User: The target is a DNA-binding MarR family transcriptional regulator.

Target sequence: MDTVVWDRVVTLHGMVSQRLAKEMQRRHGIGMSEYQALCQLVHADDGELRMQELAELVGLNQSSVSRLVARLESAGLTQRDLCPKDRRGVYTVITEQGRALHAKAEPTYRKAVTEALNEAAADNRLTEFVAELRA

Starting minibinder: MRKVIAFVLALLFNPILVREILKRFAERYGPSFLEQLEKFIEDGIENVEDPELKQKLKAILKQVRKLKEEKKKKQ

Here is the predicted structure of the unmutated complex.
Amino acid sequence: MDTVVWDRVVTLHGMVSQRLAKEMQRRHGIGMSEYQALCQLVHADDGELRMQELAELVGLNQSSVSRLVARLESAGLTQRDLCPKDRRGVYTVITEQGRALHAKAEPTYRKAVTEALNEAAADNRLTEFVAELRA
Amino acid sequence: MRKVIAFVLALLFNPILVREILKRFAERYGPSFLEQLEKFIEDGIENVEDPELKQKLKAILKQVRKLKEEKKKKQ
């Protein structure tokens, strides 16, 4: 594989991620990991996931997802659901407030991605990659 | 190759439905797409220095390998 291709992927990923993180924090007071977790929970059955499942879906290690879930609980966006069967563990469950925040944040996410890609398209190193992504 | 690159970028920017998107593309393009995708992601993991991006690629690779294994069992 071509290392130049991966350098361009890294550059584009950084540009998009930075804009997304900035807009999510500015408009909704959450980070990108919080938004990604809410999205996964919204699409999960009954709005709930085990911590291991959430970590796998958002691509975080266990310590990072534990801190993320703590932040979500503190903000009232998720809550713990203690299974009566203790051996099955603890689920993170999205609250109505979490669903509401996700609904408000989704347009912000889509707009920020579009704006970041428009900016990247003006960079001649990335123009072709942006065009392929949008095709 | 360009489709594989665009697909990886799409997954990186919209990881919410990785499993569902991956299933649809595997059905549309067949097992050779999964093989090309696997090799491209493995190359990225070796070449990318950013630990957070590397971790995201590893998570995607895990899903690709899982789906490949599932499709082999249906044969």

Expert: Every structure and binding outcome here is a computational prediction, not a measurement.

User: The first design gives the binder glutamate in place of Arg2, serine in place of Gly44 and alanine in place of Val48. On the target, Arg2 forms salt bridges with Glu128 and Glu132, Gly44 grazes Trp6, and Val48 packs against Trp6 and Val10. What happens to the interaction?

Expert: It is predicted to loosen, and no reliable bound structure emerges. Glutamate would face like charges and alanine would cover less hydrophobic surface, so either may contribute. The start remains the working design.

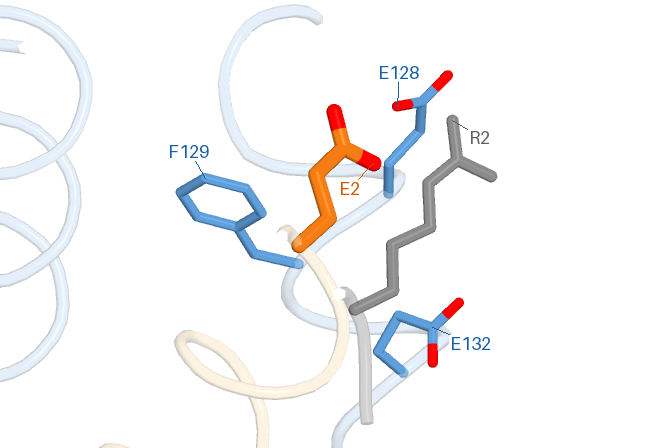
Glutamate in place of Arg2 near target Glu128 and Glu132, with the old side chain gray, the new orange and target residues blue. These views use one predicted model apiece and draw its polar contacts as dashes; the description keeps to bonds found in a majority of the models.

User: What would you anticipate from threonine in place of Asn14, phenylalanine in place of Asp43 and glutamine in place of Leu57? Asn14 brushes target Tyr109, Asp43 skims target Asp2 and Trp6, and Leu57 rests on that tryptophan.

Expert: A predicted decline, with the binder's placement uncertain. Polar glutamine may be a poorer partner for the tryptophan ring than leucine, though the substitutions cannot be separated.

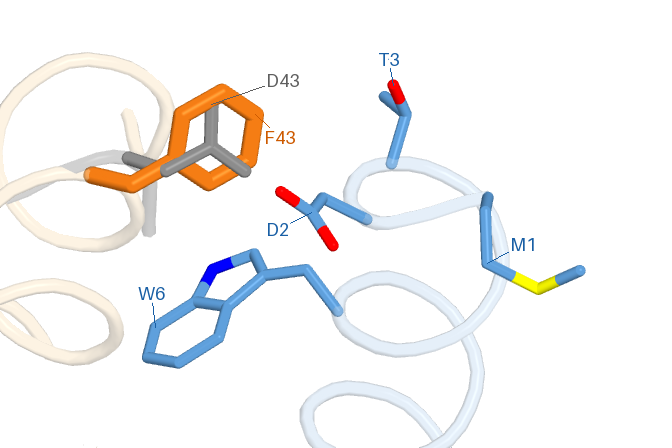
Phenylalanine in place of Asp43, near target Asp2 and Trp6.

User: Take leucine in place of Ile16, arginine in place of Ile41 and valine in place of Leu53. On the target, Ile16 meets Cys39 and His43, Ile41 grazes Trp6, and Leu53 covers Val10 and His13. True or false: binding weakens.

Expert: True, as predicted, and no dependable complex results. Valine may reach less far, while arginine puts charge at a formerly hydrophobic position.

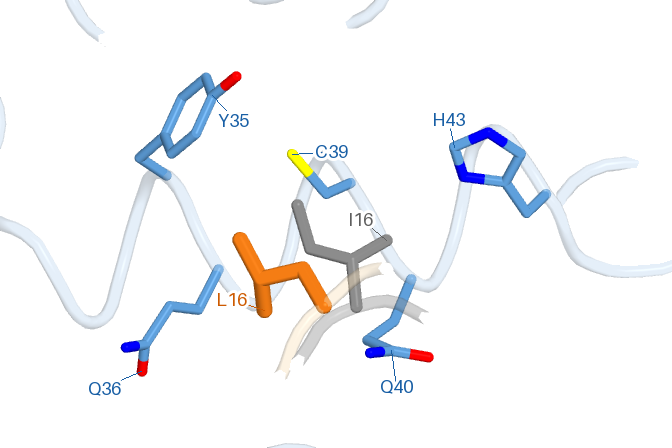
Leucine in place of Ile16, near target Cys39, Gln40 and His43.

User: Would the binder hold more firmly with aspartate in place of Phe13, histidine in place of Leu57 and arginine in place of Lys66? Phe13 nestles among target Leu12, His13, Val16 and Leu133, its backbone hydrogen-bonding to Tyr109. Leu57 lies on target Trp6, and Lys66 has no lasting contact.

Expert: No, less firmly by prediction, without a trustworthy binding position. Exchanging an aromatic ring for a small charged group in a largely hydrophobic pocket is a likely cost.

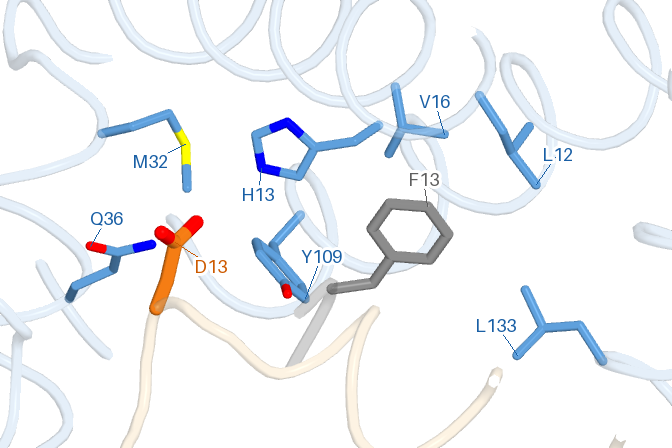
Aspartate in place of Phe13, overlaid on the earlier design's pose near target Leu12, His13, Val16 and Leu133.

User: Consider lysine in place of Arg2, arginine in place of Ala10 and lysine in place of Asn47. Arg2 pairs with target Glu128 and Glu132, while Ala10 and Asn47 only brush target Leu133 and Thr3, respectively. Is this a poorer binder?

Expert: No, it is predicted to be better and becomes the working design. Lys2 keeps the Glu128 salt bridge and packs against Glu132. Arg10 lies on target Leu133 and hydrogen-bonds to its backbone, while Lys47 makes only glancing contacts. Binder Gln55 gains a hydrogen bond to target Gly59's backbone, though Leu9 loses target Val9. Arginine's reach and positive charge plausibly suit the target's acidic C-terminal end, but its contribution is not isolated.

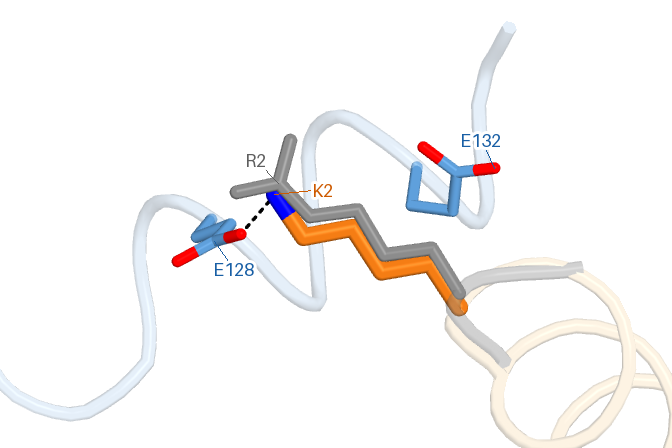
Lysine in place of Arg2, near target Glu128 and Glu132.

User: Now take glutamate in place of Asp43, asparagine in place of Gln55 and serine in place of Ala59. On the target, Asp43 hydrogen-bonds to Trp6, Gln55 bonds to Gly59 and packs against it and Leu60, and Ala59 skims Glu56 and Gly59. Does this retain, exceed or fall short of the working design's binding?

Expert: It retains it, by prediction, so the working design stays. Glu43 and Asn55 make only faint contact, but Ser59 hydrogen-bonds to target Glu56's backbone, perhaps offsetting the losses.

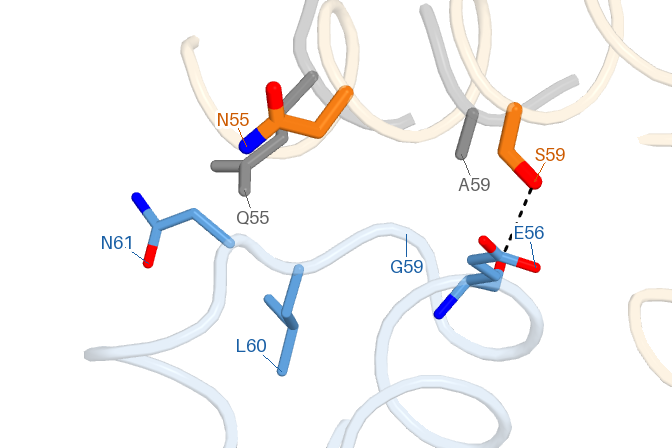
Asparagine in place of Gln55 and serine in place of Ala59, near target Glu56, Gly59 and Leu60.

User: What do histidine in place of Pro15, glutamine in place of Leu17 and leucine in place of Val48 do to the interaction? Pro15 touches target Gln36 and bonds through its backbone to Gln40. Leu17 has no regular partner, and Val48 sits on target Trp6 and Val10.

Expert: They are predicted to loosen it. His15 preserves proline's contacts and Gln17 stays unengaged, but Leu48 loses target Val10. Although binder Leu9 and Asp43 gain packing, the poorer fit at 48 or the loss of proline's rigidity may matter more.

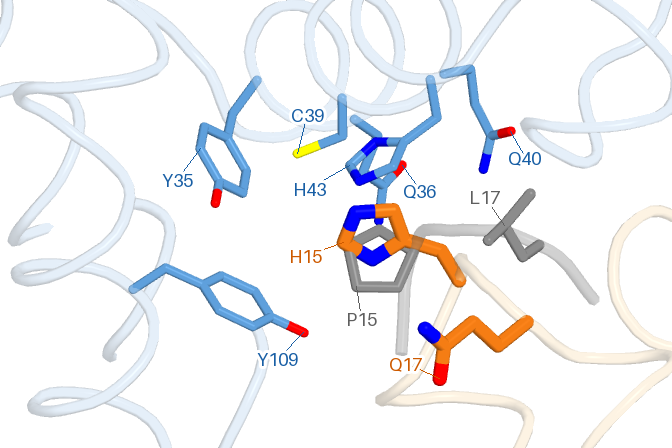
Histidine in place of Pro15 and glutamine in place of Leu17, near target Gln36 and Gln40.

User: What would you expect from serine in place of Ala6, arginine in place of Lys47 and alanine in place of Leu57? Ala6 lies against target Glu132, Lys47 skims target Asp2, Thr3 and Trp6, and Leu57 packs on that tryptophan.

Expert: A steep predicted decline, with no credible bound arrangement. Alanine would leave the tryptophan less covered, in keeping with the other designs that give up Leu57.

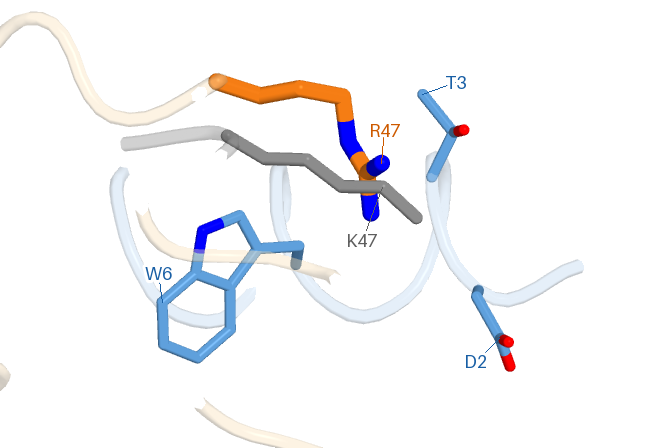
Arginine in place of Lys47, near target Asp2, Thr3 and Trp6.

User: Take leucine in place of Ile5, glutamate in place of Val48 and leucine in place of Lys56. On the target, Ile5 touches Val5, Val48 touches Trp6 and Val10, and Lys56 hydrogen-bonds to His13. True or false: binding weakens.

Expert: True, the predicted loss is large, and the complex is too uncertain to inspect. Glutamate would bring charge onto a hydrophobic patch, and leucine's side chain cannot replace lysine's hydrogen bond. Both may count.

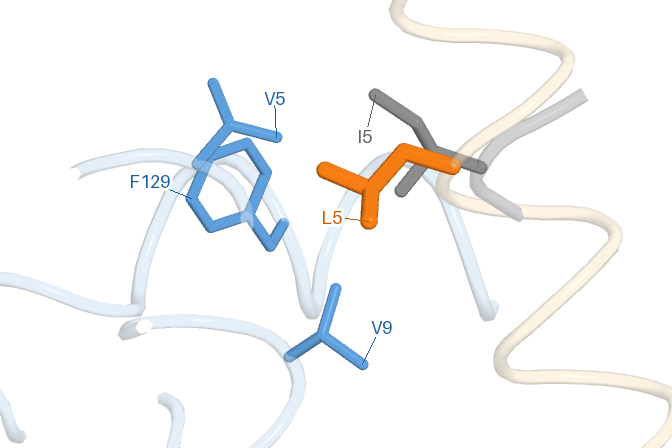
Leucine in place of Ile5, near target Val5, Val9 and Phe129.

User: Would methionine in place of Phe40, isoleucine in place of Leu53 and isoleucine in place of Lys62 give a firmer hold? On the target, Phe40 covers Val5 and Trp6, Leu53 covers Val10 and His13, and Lys62 forms a salt bridge with Glu56.

Expert: No, the predicted hold is weaker. Met40 touches target Met1 and Trp6 but loses Val5. Ile53 keeps leucine's partners, and Ile62 packs against Glu56 without the salt bridge. Binder Met1 and Ile5 gain packing, while Gln55 loses its hydrogen bond. The missing ring at 40 is one possible cause.

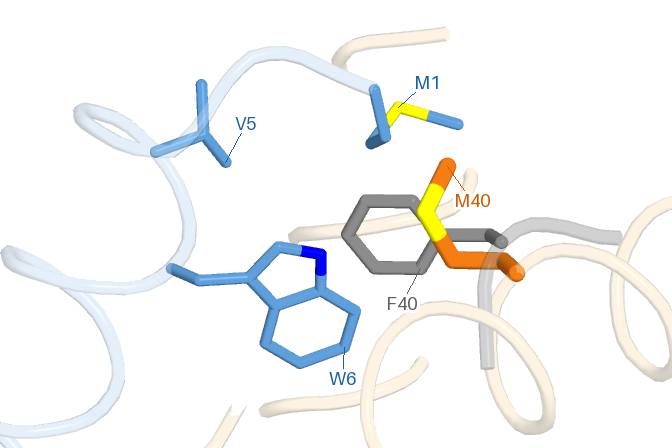
Methionine in place of Phe40, near target Met1, Val5 and Trp6.

User: Suppose methionine in place of Phe40 comes with proline in place of Leu53 and glutamate in place of Lys62, changing those same contacts. Is that poorer than the working design?

Expert: Yes, far poorer by prediction, with no convincing placement. Proline probably disturbs the binder's fourth helix, and glutamate could repel target Glu56.

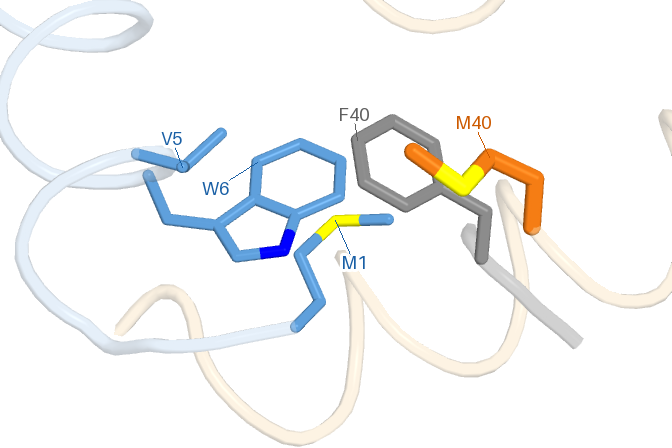
Methionine in place of Phe40, with target Met1, Val5 and Trp6 drawn.

User: Consider isoleucine in place of Asp43, histidine in place of Leu53 and leucine in place of Gln55. Asp43 hydrogen-bonds to target Trp6, Leu53 rests on target Val10 and His13, and Gln55 bonds to target Gly59. Does binding match, exceed or fall short of the working design's?

Expert: It is predicted to fall short. His53 keeps Val10 and hydrogen-bonds to target His13, and binder Val8 and Leu9 gain packing. However, Ile43 and Leu55 lose their hydrogen bonds, and Lys2 loses its salt bridge. Those polar losses may outweigh the gains.

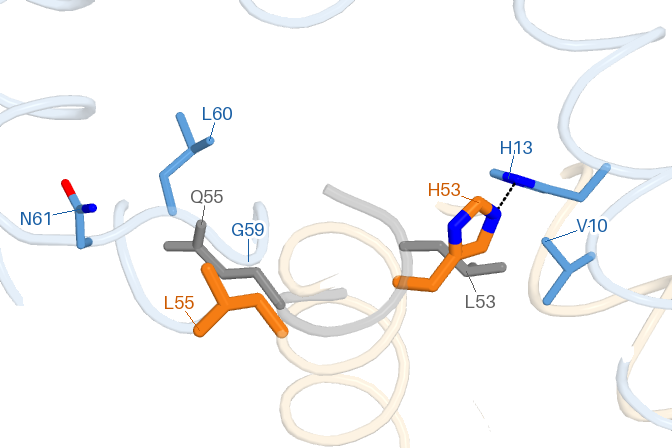
Leucine in place of Gln55 and histidine in place of Leu53, near target Val10, His13 and Gly59.

User: How is the interaction affected by glutamine in place of Arg10, serine in place of Phe13 and methionine in place of Leu53? On the target, Arg10 grips Leu133, Phe13 lies against His13, Val16 and Leu133, and Leu53 meets Val10 and His13.

Expert: It is predicted to loosen greatly, leaving no reliable structure. Serine, like aspartate earlier, probably leaves the phenylalanine's pocket underfilled, and losing arginine's charge may add to that.

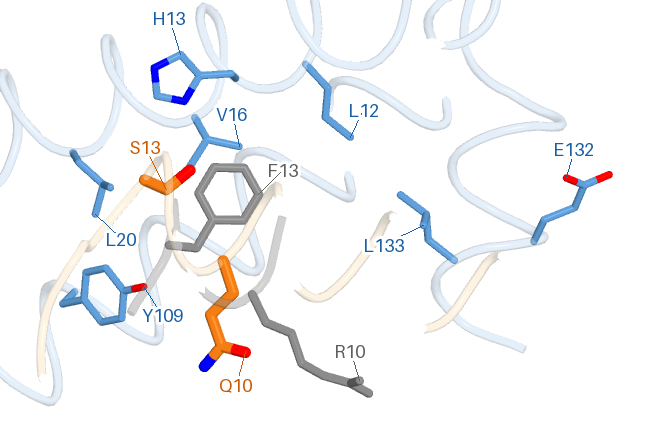
Serine in place of Phe13 and glutamine in place of Arg10, near target His13, Val16 and Leu133.

User: What would you anticipate from tyrosine in place of Asn14, lysine in place of Leu17 and isoleucine in place of Lys62? Asn14 brushes target Tyr109, Leu17 has no consistent contact, and Lys62 pairs with target Glu56.

Expert: A large predicted improvement, making this the working design. Tyr14 grazes target Val113, Lys17 grazes target His43, and Ile62 keeps only the packing against Glu56. Binder Gln55 shifts its hydrogen bond to target Val58's backbone, and Leu12 loses target His13. These contacts do not explain the gain. Ile62 also appeared in a weaker design, so it cannot simply take the credit.

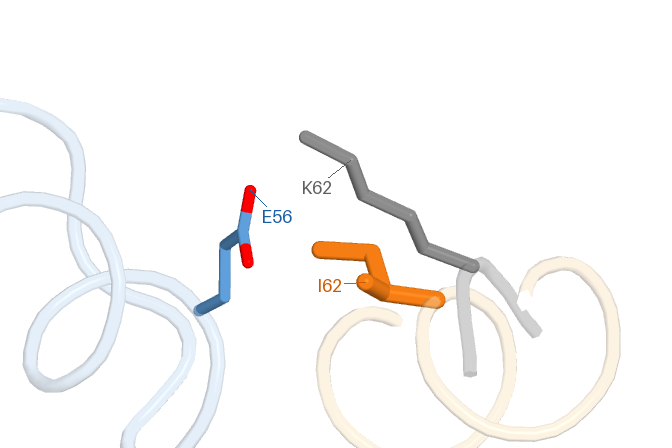
Isoleucine in place of Lys62, beside target Glu56.

User: Take arginine in place of Tyr14, serine in place of Pro15 and tyrosine in place of Phe40. On the target, Tyr14 skims Val113, Pro15's backbone bonds to Gln40, and Phe40 covers Val5 and Trp6. True or false: binding weakens.

Expert: True, predicted binding drops sharply, and the binder's position becomes uncertain. Serine may make the loop too flexible, or tyrosine's hydroxyl may sit badly in hydrophobic surroundings.

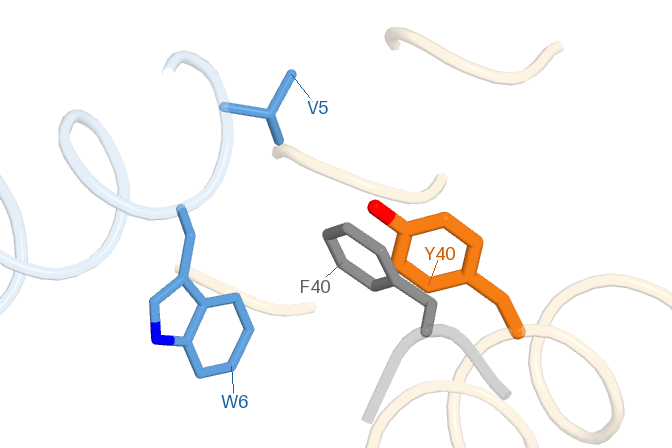
Tyrosine in place of Phe40, near target Val5 and Trp6.

User: Would the binder hold more firmly with tyrosine in place of Gly44, methionine in place of Gln55 and arginine in place of Lys66? Gly44 grazes target Trp6, Gln55 bonds to target Val58, and Lys66 now forms a salt bridge with target Glu56.

Expert: No, much less firmly, by prediction. Tyr44 packs against target Asp2 and Trp6, Met55 keeps its packing but loses the hydrogen bond, and Arg66 retains the salt bridge. Binder Glu52 gains target Met32, but Asp43 loses its bond to Trp6 and Leu9 loses target Phe129. The bulky tyrosine may be displacing its neighbors.

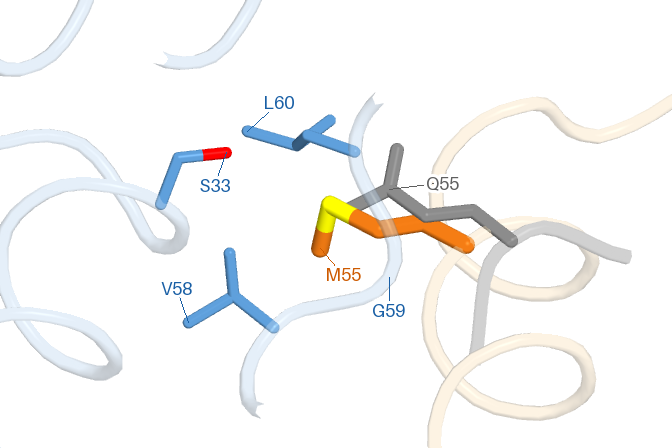
Methionine in place of Gln55, near target Val58, Gly59 and Leu60.

User: Consider valine in place of Ile5, phenylalanine in place of Leu9 and glutamate in place of Leu53. On the target, Ile5 touches Val5 and Phe129, Leu9 touches Val9, Leu12 and Phe129, and Leu53 touches Val10 and His13. Is this a poorer binder?

Expert: Yes, it is predicted to be much poorer, with no dependable complex. Valine may underfill its site, phenylalanine may crowd its own, and glutamate would put charge against target Val10.

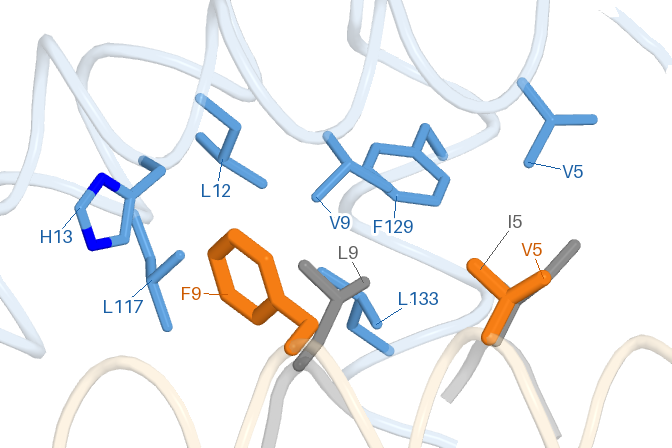
Phenylalanine in place of Leu9 and valine in place of Ile5, near target Val5, Val9, Leu12 and Phe129.

User: Which design is best overall, and what does this target want?

Expert: The best carries Lys2, Arg10, Tyr14, Lys17, Lys47 and Ile62. It is predicted to bind far better than the start, with a confidently modelled interface.

Final sequence: MKKVIAFVLRLLFYPIKVREILKRFAERYGPSFLEQLEKFIEDGIEKVEDPELKQKLKAILIQVRKLKEEKKKKQ

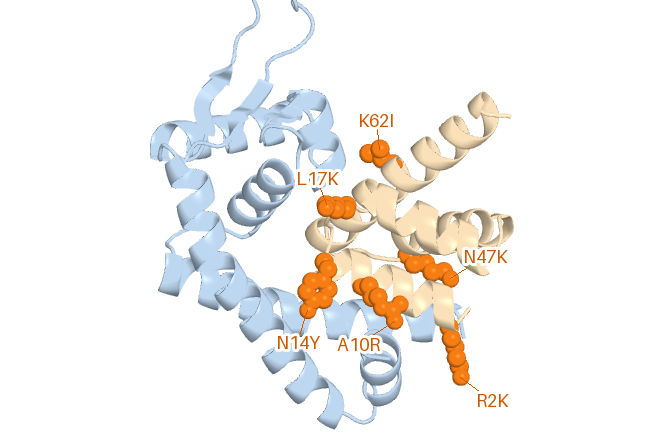
The final complex, with the target pale blue, the binder pale orange and side chains that differ from the start as orange spheres.

The predictions favor closely fitted hydrophobic side chains along the target's first helix. Binder Ile5, Leu9 and Phe13 cover target Val5, Val9, Leu12 and Val16, also reaching Phe129 and Leu133. Binder Phe40, Val48 and Leu57 surround target Trp6, while Leu53 covers Val10 and His13. In the binder's loop, Pro15 and Ile16 meet target Gln40, Cys39 and His43.

Around that core, they favor positive side chains at binder positions 2, 10 and 66, facing target Glu128, the C-terminal backbone and Glu56. Binder Asp43, Gln55 and Lys56 supply hydrogen bonds to target Trp6, Val58 and His13.

They disfavor small or polar replacements at binder positions 13 and 57, acids facing the target's glutamates or hydrophobic patches, bulk at 44, and proline at 53. Even conservative changes at 40, 48 and 53 appear only in designs predicted to be weaker. Because substitutions always come in groups, each single-position preference remains an inference.